Minibinder design against a Peptidase M24 domain-containing protein

The target is a Peptidase M24 domain-containing protein from Alphaproteobacteria.

Target sequence: MVHYRPTNASKRVLDKNSLYLIDSGGQYVDGTTDVTRTVAIGKPTAEMKRHYSLVLKAHIGIATARFPKGTRGQDLDPFARRPLWEAGIDFDHGTGHGVGSYLSVHEGPQRLSRLGSEVLEPGMILSNEPGYYREGQYGIRLENLILVTPLTKIEGGEREMMGFETLTLVPFDRRLIDPKLFDPSELAWLNAYHARVRREVEPLILSDDRPWLRHATQKIG

Starting binder sequence: RRRRRRRDRYLIPLKAPKGPDGPRSPVEEARIFFSPRDPDTVSVEVEFIDRDGRIVSSYVEVIPLR

All structures and outcomes here are model predictions, not experimental results.

Step 1 makes the mutation E61->F in strand 4 of the starting binder, and what it produces is far weaker predicted binding. E61 rests against target A9 and hydrogen bonds to target Y20. Phenylalanine cannot make that bond, which may be the problem, although the mutant's placement is too uncertain to show new contacts. The starting design remains the current lead.

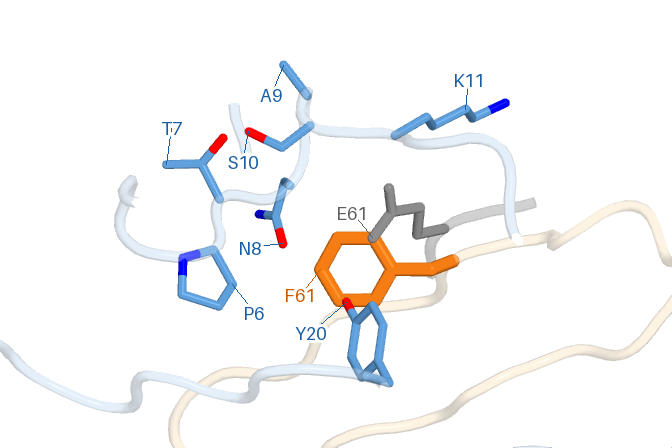
E61->F near target A9, S10 and Y20, with the old side chain in gray, the new one in orange and target residues in blue. Dashes in these pictures mark polar contacts in a single prediction; some don't hold up in repeat predictions, and the text doesn't count them.

Step 2 is Y59->W + E61->K, both in strand 4, and the predicted binding outlook is strongly negative. In the current lead, Y59 lies against target P6. The mutations enlarge that ring and reverse the charge beside target Y20, and no reliable binding position emerges. Losing the glutamate is a plausible cause, but the tryptophan may contribute. Neither is kept.

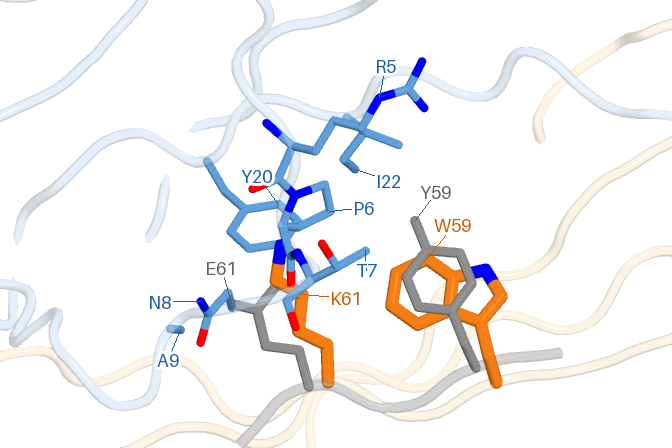
Y59->W + E61->K, with the variant laid onto the earlier design's pose, near target P6, A9 and Y20.

In step 3, P13->A + R66->L is expected to weaken the complex. P13 in strand 1 touches target V170 and V201. R66, at the binder's C terminus, lies along target V13, pairs its backbone with target L14 and forms a salt bridge with target D15. Alanine offers less nonpolar surface and leucine has no charge, so either could be costly. The variant cannot be placed with confidence and is dropped.

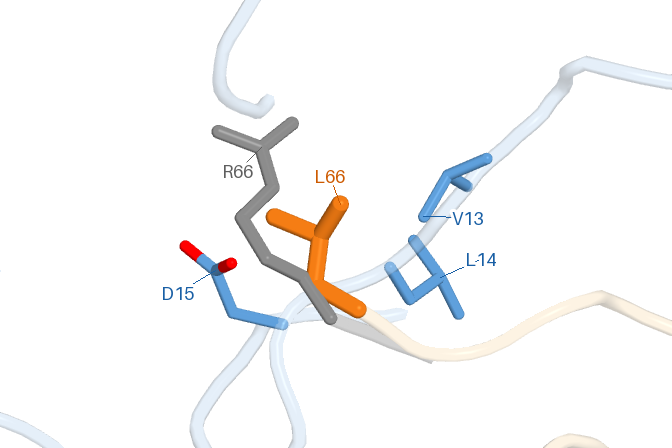
R66->L beside target V13, L14 and D15.

If the binder undergoes P17->Q + E29->Y, as in step 4, its complex is predicted to form more readily. E29 in strand 2 touches target I205 but holds a negative charge close to target D209. Tyrosine lies against both and hydrogen bonds to target D209 and the backbone of target L206. In a binder loop, Q17 makes fuller contact with target L167 than proline does. Elsewhere, binder E61 gains a salt bridge with target R12. Trading repulsion for hydrogen bonds probably helps, though neither mutation is tested alone. This variant becomes the current lead.

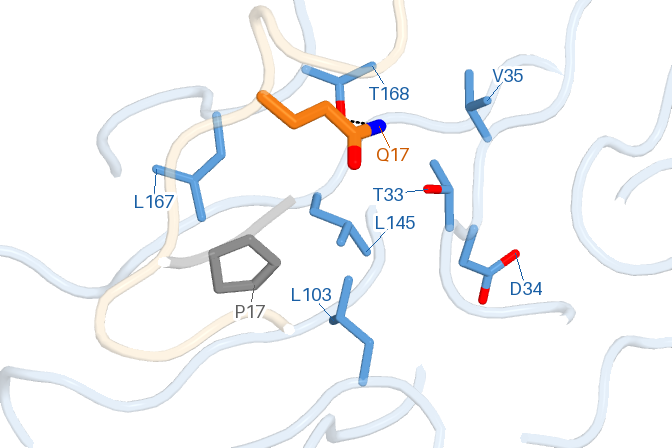
P17->Q, with the old binder laid onto the new pose, near target T33, L167 and T168.

Following I32->V in step 5, modelled binding is about the same. This strand 2 position touches target I22 with either side chain, which suggests that the extra carbon of isoleucine matters little. The current lead keeps I32.

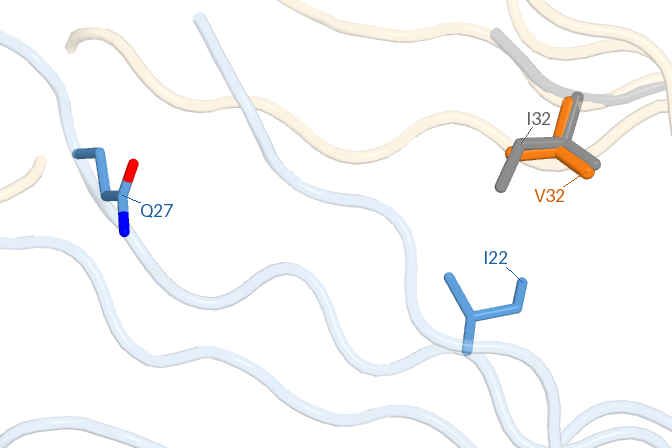
I32->V beside target I22 and Q27.

What F34->G + I63->M produces in step 6 is much weaker predicted binding. F34 in strand 2 covers a hydrophobic patch made of target Y20, V39 and I41, where glycine keeps no lasting contact. I63 in strand 4 touches target R12, L14 and Y20, while methionine retains only the tyrosine. Both mutations give up packing, and glycine may also loosen the strand, so the loss cannot be assigned to one. Both are discarded.

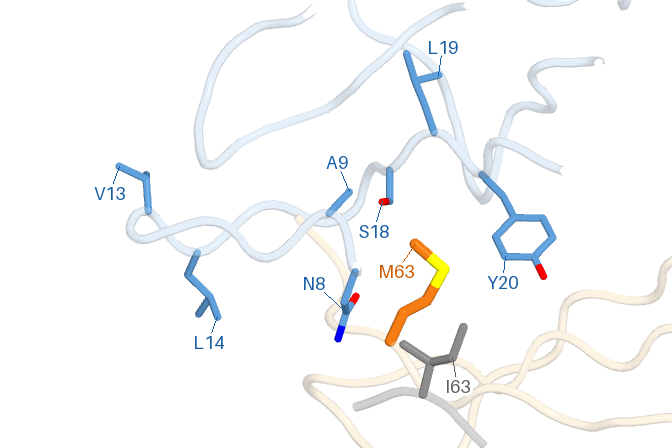
I63->M among target V13, L14 and Y20.

For step 7, K18->M + E61->Y, the computed binding outlook is strongly negative. Loop residue K18 only grazes target L167, whereas E61 has a salt bridge with target R12 and a hydrogen bond with target Y20. The variant has no dependable modelled arrangement. The result fits a need for glutamate at position 61, without ruling out an effect of methionine. The current lead stands.

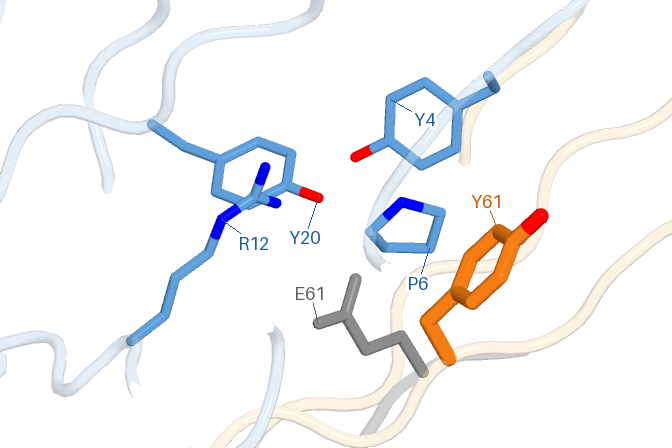
E61->Y near target P6, R12 and Y20.

Step 8, I12->T + D40->Q, is expected to weaken the complex. I12 in strand 1 sits against target V170, which the smaller, more polar threonine hardly reaches. Loop residue D40 has only a marginal contact with target K16, and glutamine loses it. Poorer hydrophobic packing and the loss of a charge attraction are both possible reasons. Neither mutation is carried forward.

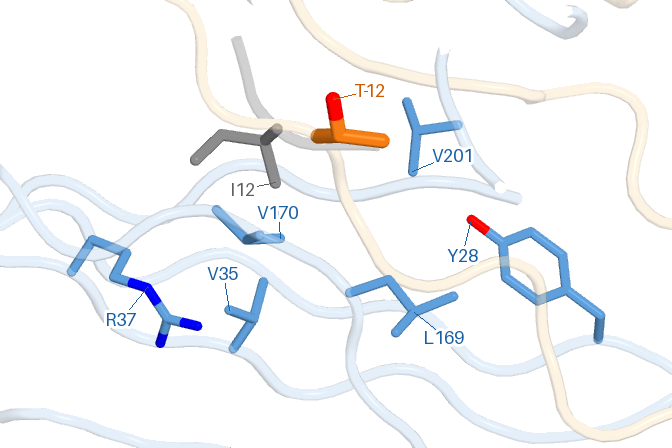
I12->T near target V35, R37 and V170.

With Q17->R + E28->Y in step 9, the complex is predicted to form less readily. Loop position 17 trades its contact with target L167 for a hydrogen bond to the backbone of target T32. In strand 2, Y28 settles against target L204, which glutamate only brushes. These contacts look reasonable and do not explain the decline. The current lead is unchanged.

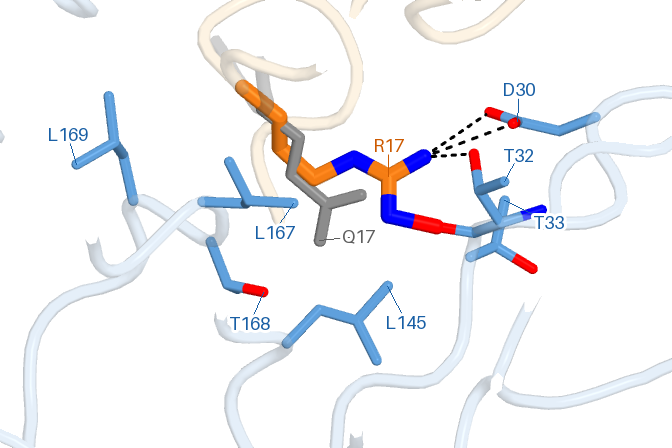
Q17->R near target D30, T32 and L167.

Following L11->Y in step 10, predicted binding is greatly reduced. L11 in strand 1 fits against target D209 and W212. Tyrosine keeps the tryptophan contact and reaches target V201 and I205, but its binder neighbours suffer: Y10 loses packing with target D173, and I12 with target V170. The larger ring may push the strand out of its seat. L11 stays.

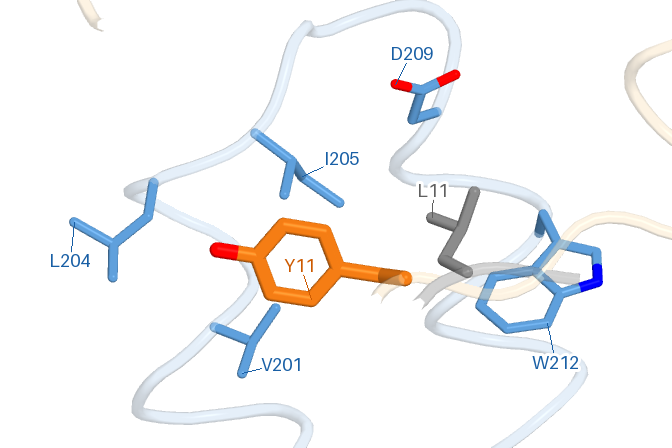
L11->Y among target V201, I205, D209 and W212.

What D8->F + P13->Y produces in step 11 is tighter predicted binding. Both positions are in strand 1. D8 forms a salt bridge with target R175, while phenylalanine lies against that arginine and target V39. Y13 keeps proline's contact with target V201 and exchanges target V170 for L204. Binder R9 also gains a hydrogen bond to the backbone of target D208. Broader nonpolar coverage may account for the gain, and removing a proline may suit the strand, but the two mutations' shares are unknown. Both join the current lead.

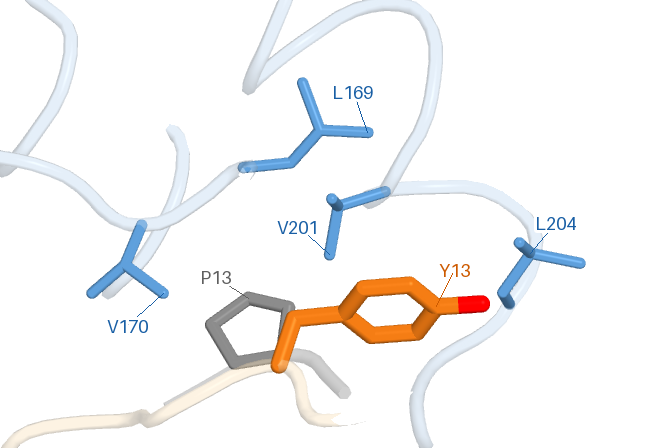
P13->Y beside target V170, V201 and L204.

Step 12 is L14->E + V46->I, and its predicted binding outlook is negative. Binder loop residue L14 touches target T33, whereas glutamate hydrogen bonds to target S24. In strand 3, isoleucine reaches target Y4, where valine has no consistent partner. Meanwhile, binder R9 loses a salt bridge with target D208, and binder Y10 a hydrogen bond to the backbone of target D173. These strand 1 losses may outweigh the gains. The pair is dropped.

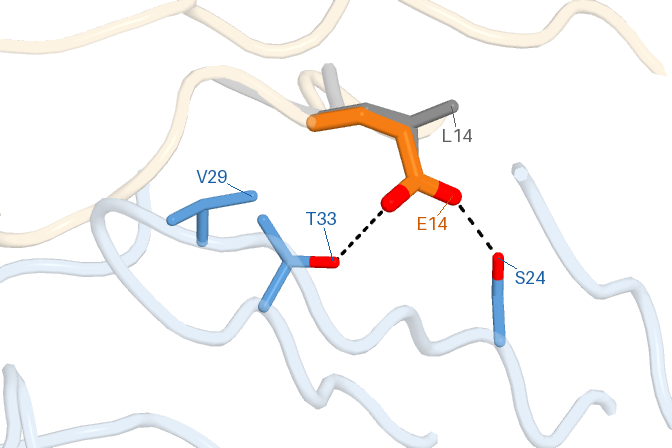
Binder L14->E near target S24, V29 and T33.

In step 13, P20->A + G53->E is expected to weaken the complex greatly. Both sit in binder loops. Position 20 exchanges contact with target S101 for a backbone hydrogen bond with target V29, and E53 meets target L206 more fully than glycine does. The salt bridge from binder R9 to target D208 disappears. The contacts do not readily explain so large a drop, though proline and glycine may be needed to shape the loops. Both original residues stay.

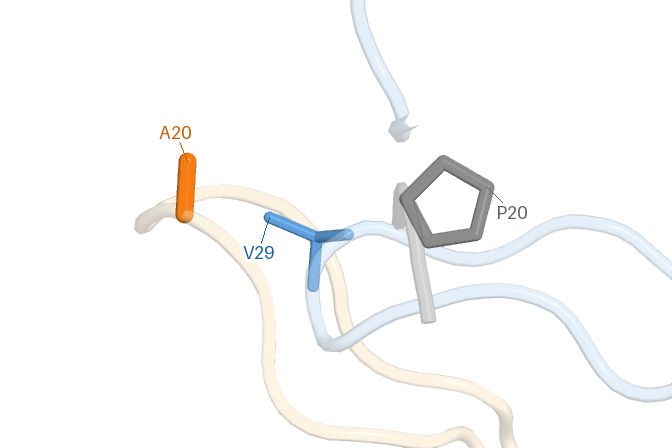
P20->A near target V29, with the old binder laid onto the new pose.

If the binder undergoes F34->A + R66->K, as in step 14, the complex is predicted to form far less readily. Alanine touches target I41 but no longer reaches target Y20 or V39. Lysine keeps the contacts with target V13 and L14, yet loses the salt bridge to target D15 despite its positive charge. Binder R9 also loses its salt bridges. Either mutation could be responsible, and neither is kept.

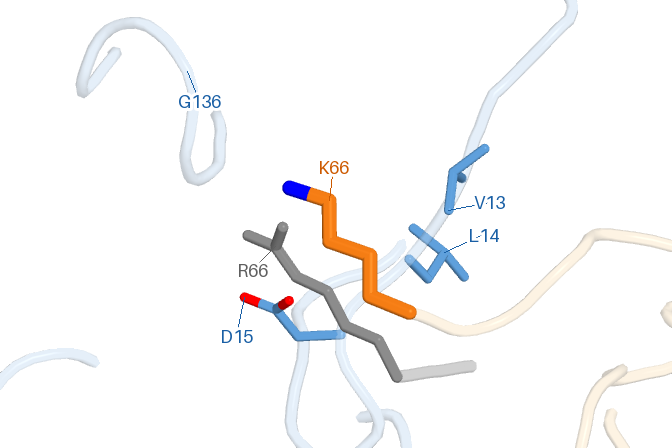
R66->K beside target V13, L14 and D15.

Following F34->V in step 15, computed binding is sharply reduced. Valine is hydrophobic and well suited to a strand, but of the patch under the ring it reaches only target I41. The binder shifts, gaining backbone hydrogen bonds to target D30 and T32 while its R9 and Y10 lose contacts. This single mutation isolates position 34 and, in line with the glycine and alanine variants, suggests that the patch needs a large side chain. F34 stays.

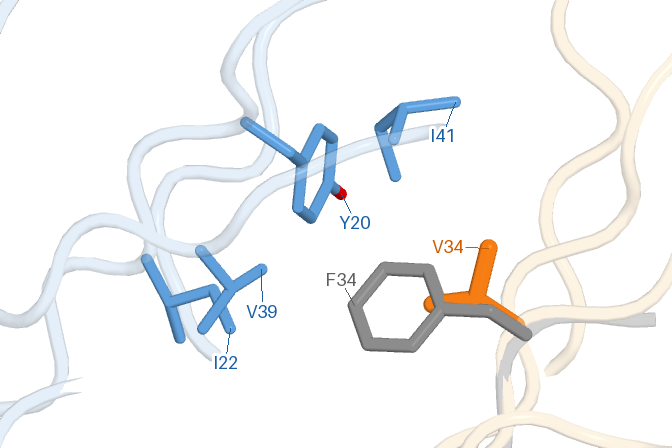
F34->V near target Y20, V39 and I41.

What R31->T produces in step 16 is far weaker predicted binding. From strand 2, R31 forms salt bridges with target D208 and D209. The short, neutral threonine scarcely reaches the latter, and binder R9, Y10 and I12 lose contacts too. A long, positive side chain appears to anchor the sheet at this acidic spot. The current lead keeps R31.

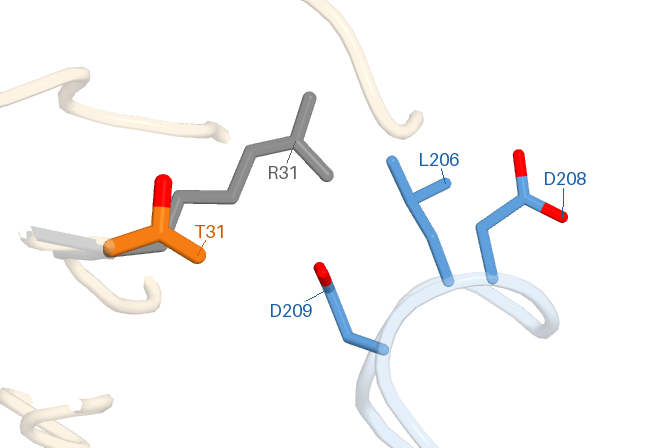
R31->T beside target L206, D208 and D209.

For step 17, V42->L, the predicted binding outlook is positive. V42 in strand 3 makes no persistent contact with the target, while the longer leucine reaches target I41, on the patch already used by binder F34. Fuller coverage of that hydrophobic surface probably outweighs the lost contact between binder L14 and target T33. This variant becomes the current lead.

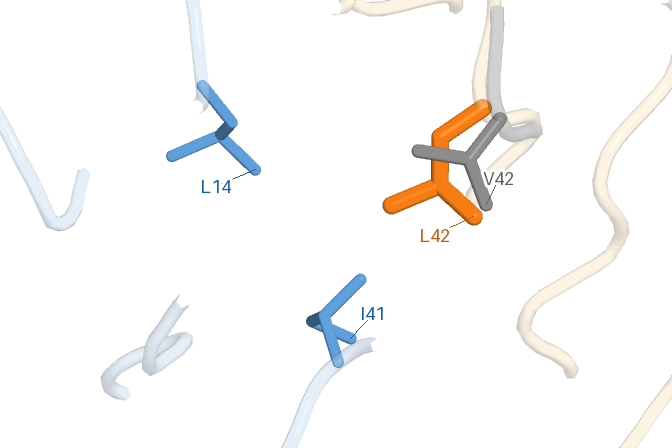
V42->L near target L14 and I41.

The best design overall is the one from step 17. It carries D8->F + P13->Y + P17->Q + E29->Y + V42->L, has a confidently modelled interface and is predicted to bind far better than the start.

Final binder sequence: RRRRRRRFRYLIYLKAQKGPDGPRSPVEYARIFFSPRDPDTLSVEVEFIDRDGRIVSSYVEVIPLR

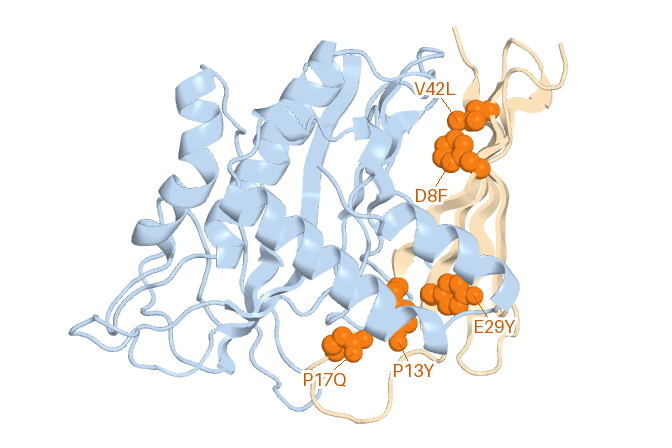
The whole final complex, with the target in pale blue, the binder in pale orange and the side chains that differ from the start as orange spheres.

The predictions favor a binder that covers target Y20, V39 and I41 with large hydrophobic side chains, above all phenylalanine at position 34, supported by leucine at 42. Along binder strand 1, they favor leucine over tyrosine at 11, beside the contacts made by R9, Y10 and I12. Aromatic residues at 8 and 13 are favored as a pair. Position 32 accepts either isoleucine or valine.

Around this core, the predictions favor complementary polar groups. Target D208 and D209 suit arginine at binder position 31 and, judging from a paired mutation, a neutral hydrogen bond donor such as tyrosine at 29. Glutamate is preferred at 61, near target R12, as every variant replacing it fares far worse. Arginine at 66 suits target D15, though that evidence also comes from pairs. What the predictions disfavor is shrinking position 34, removing the charge at 31 or 61, replacing loop residues P20 and G53 together, and gaining new contacts at the expense of those along strand 1.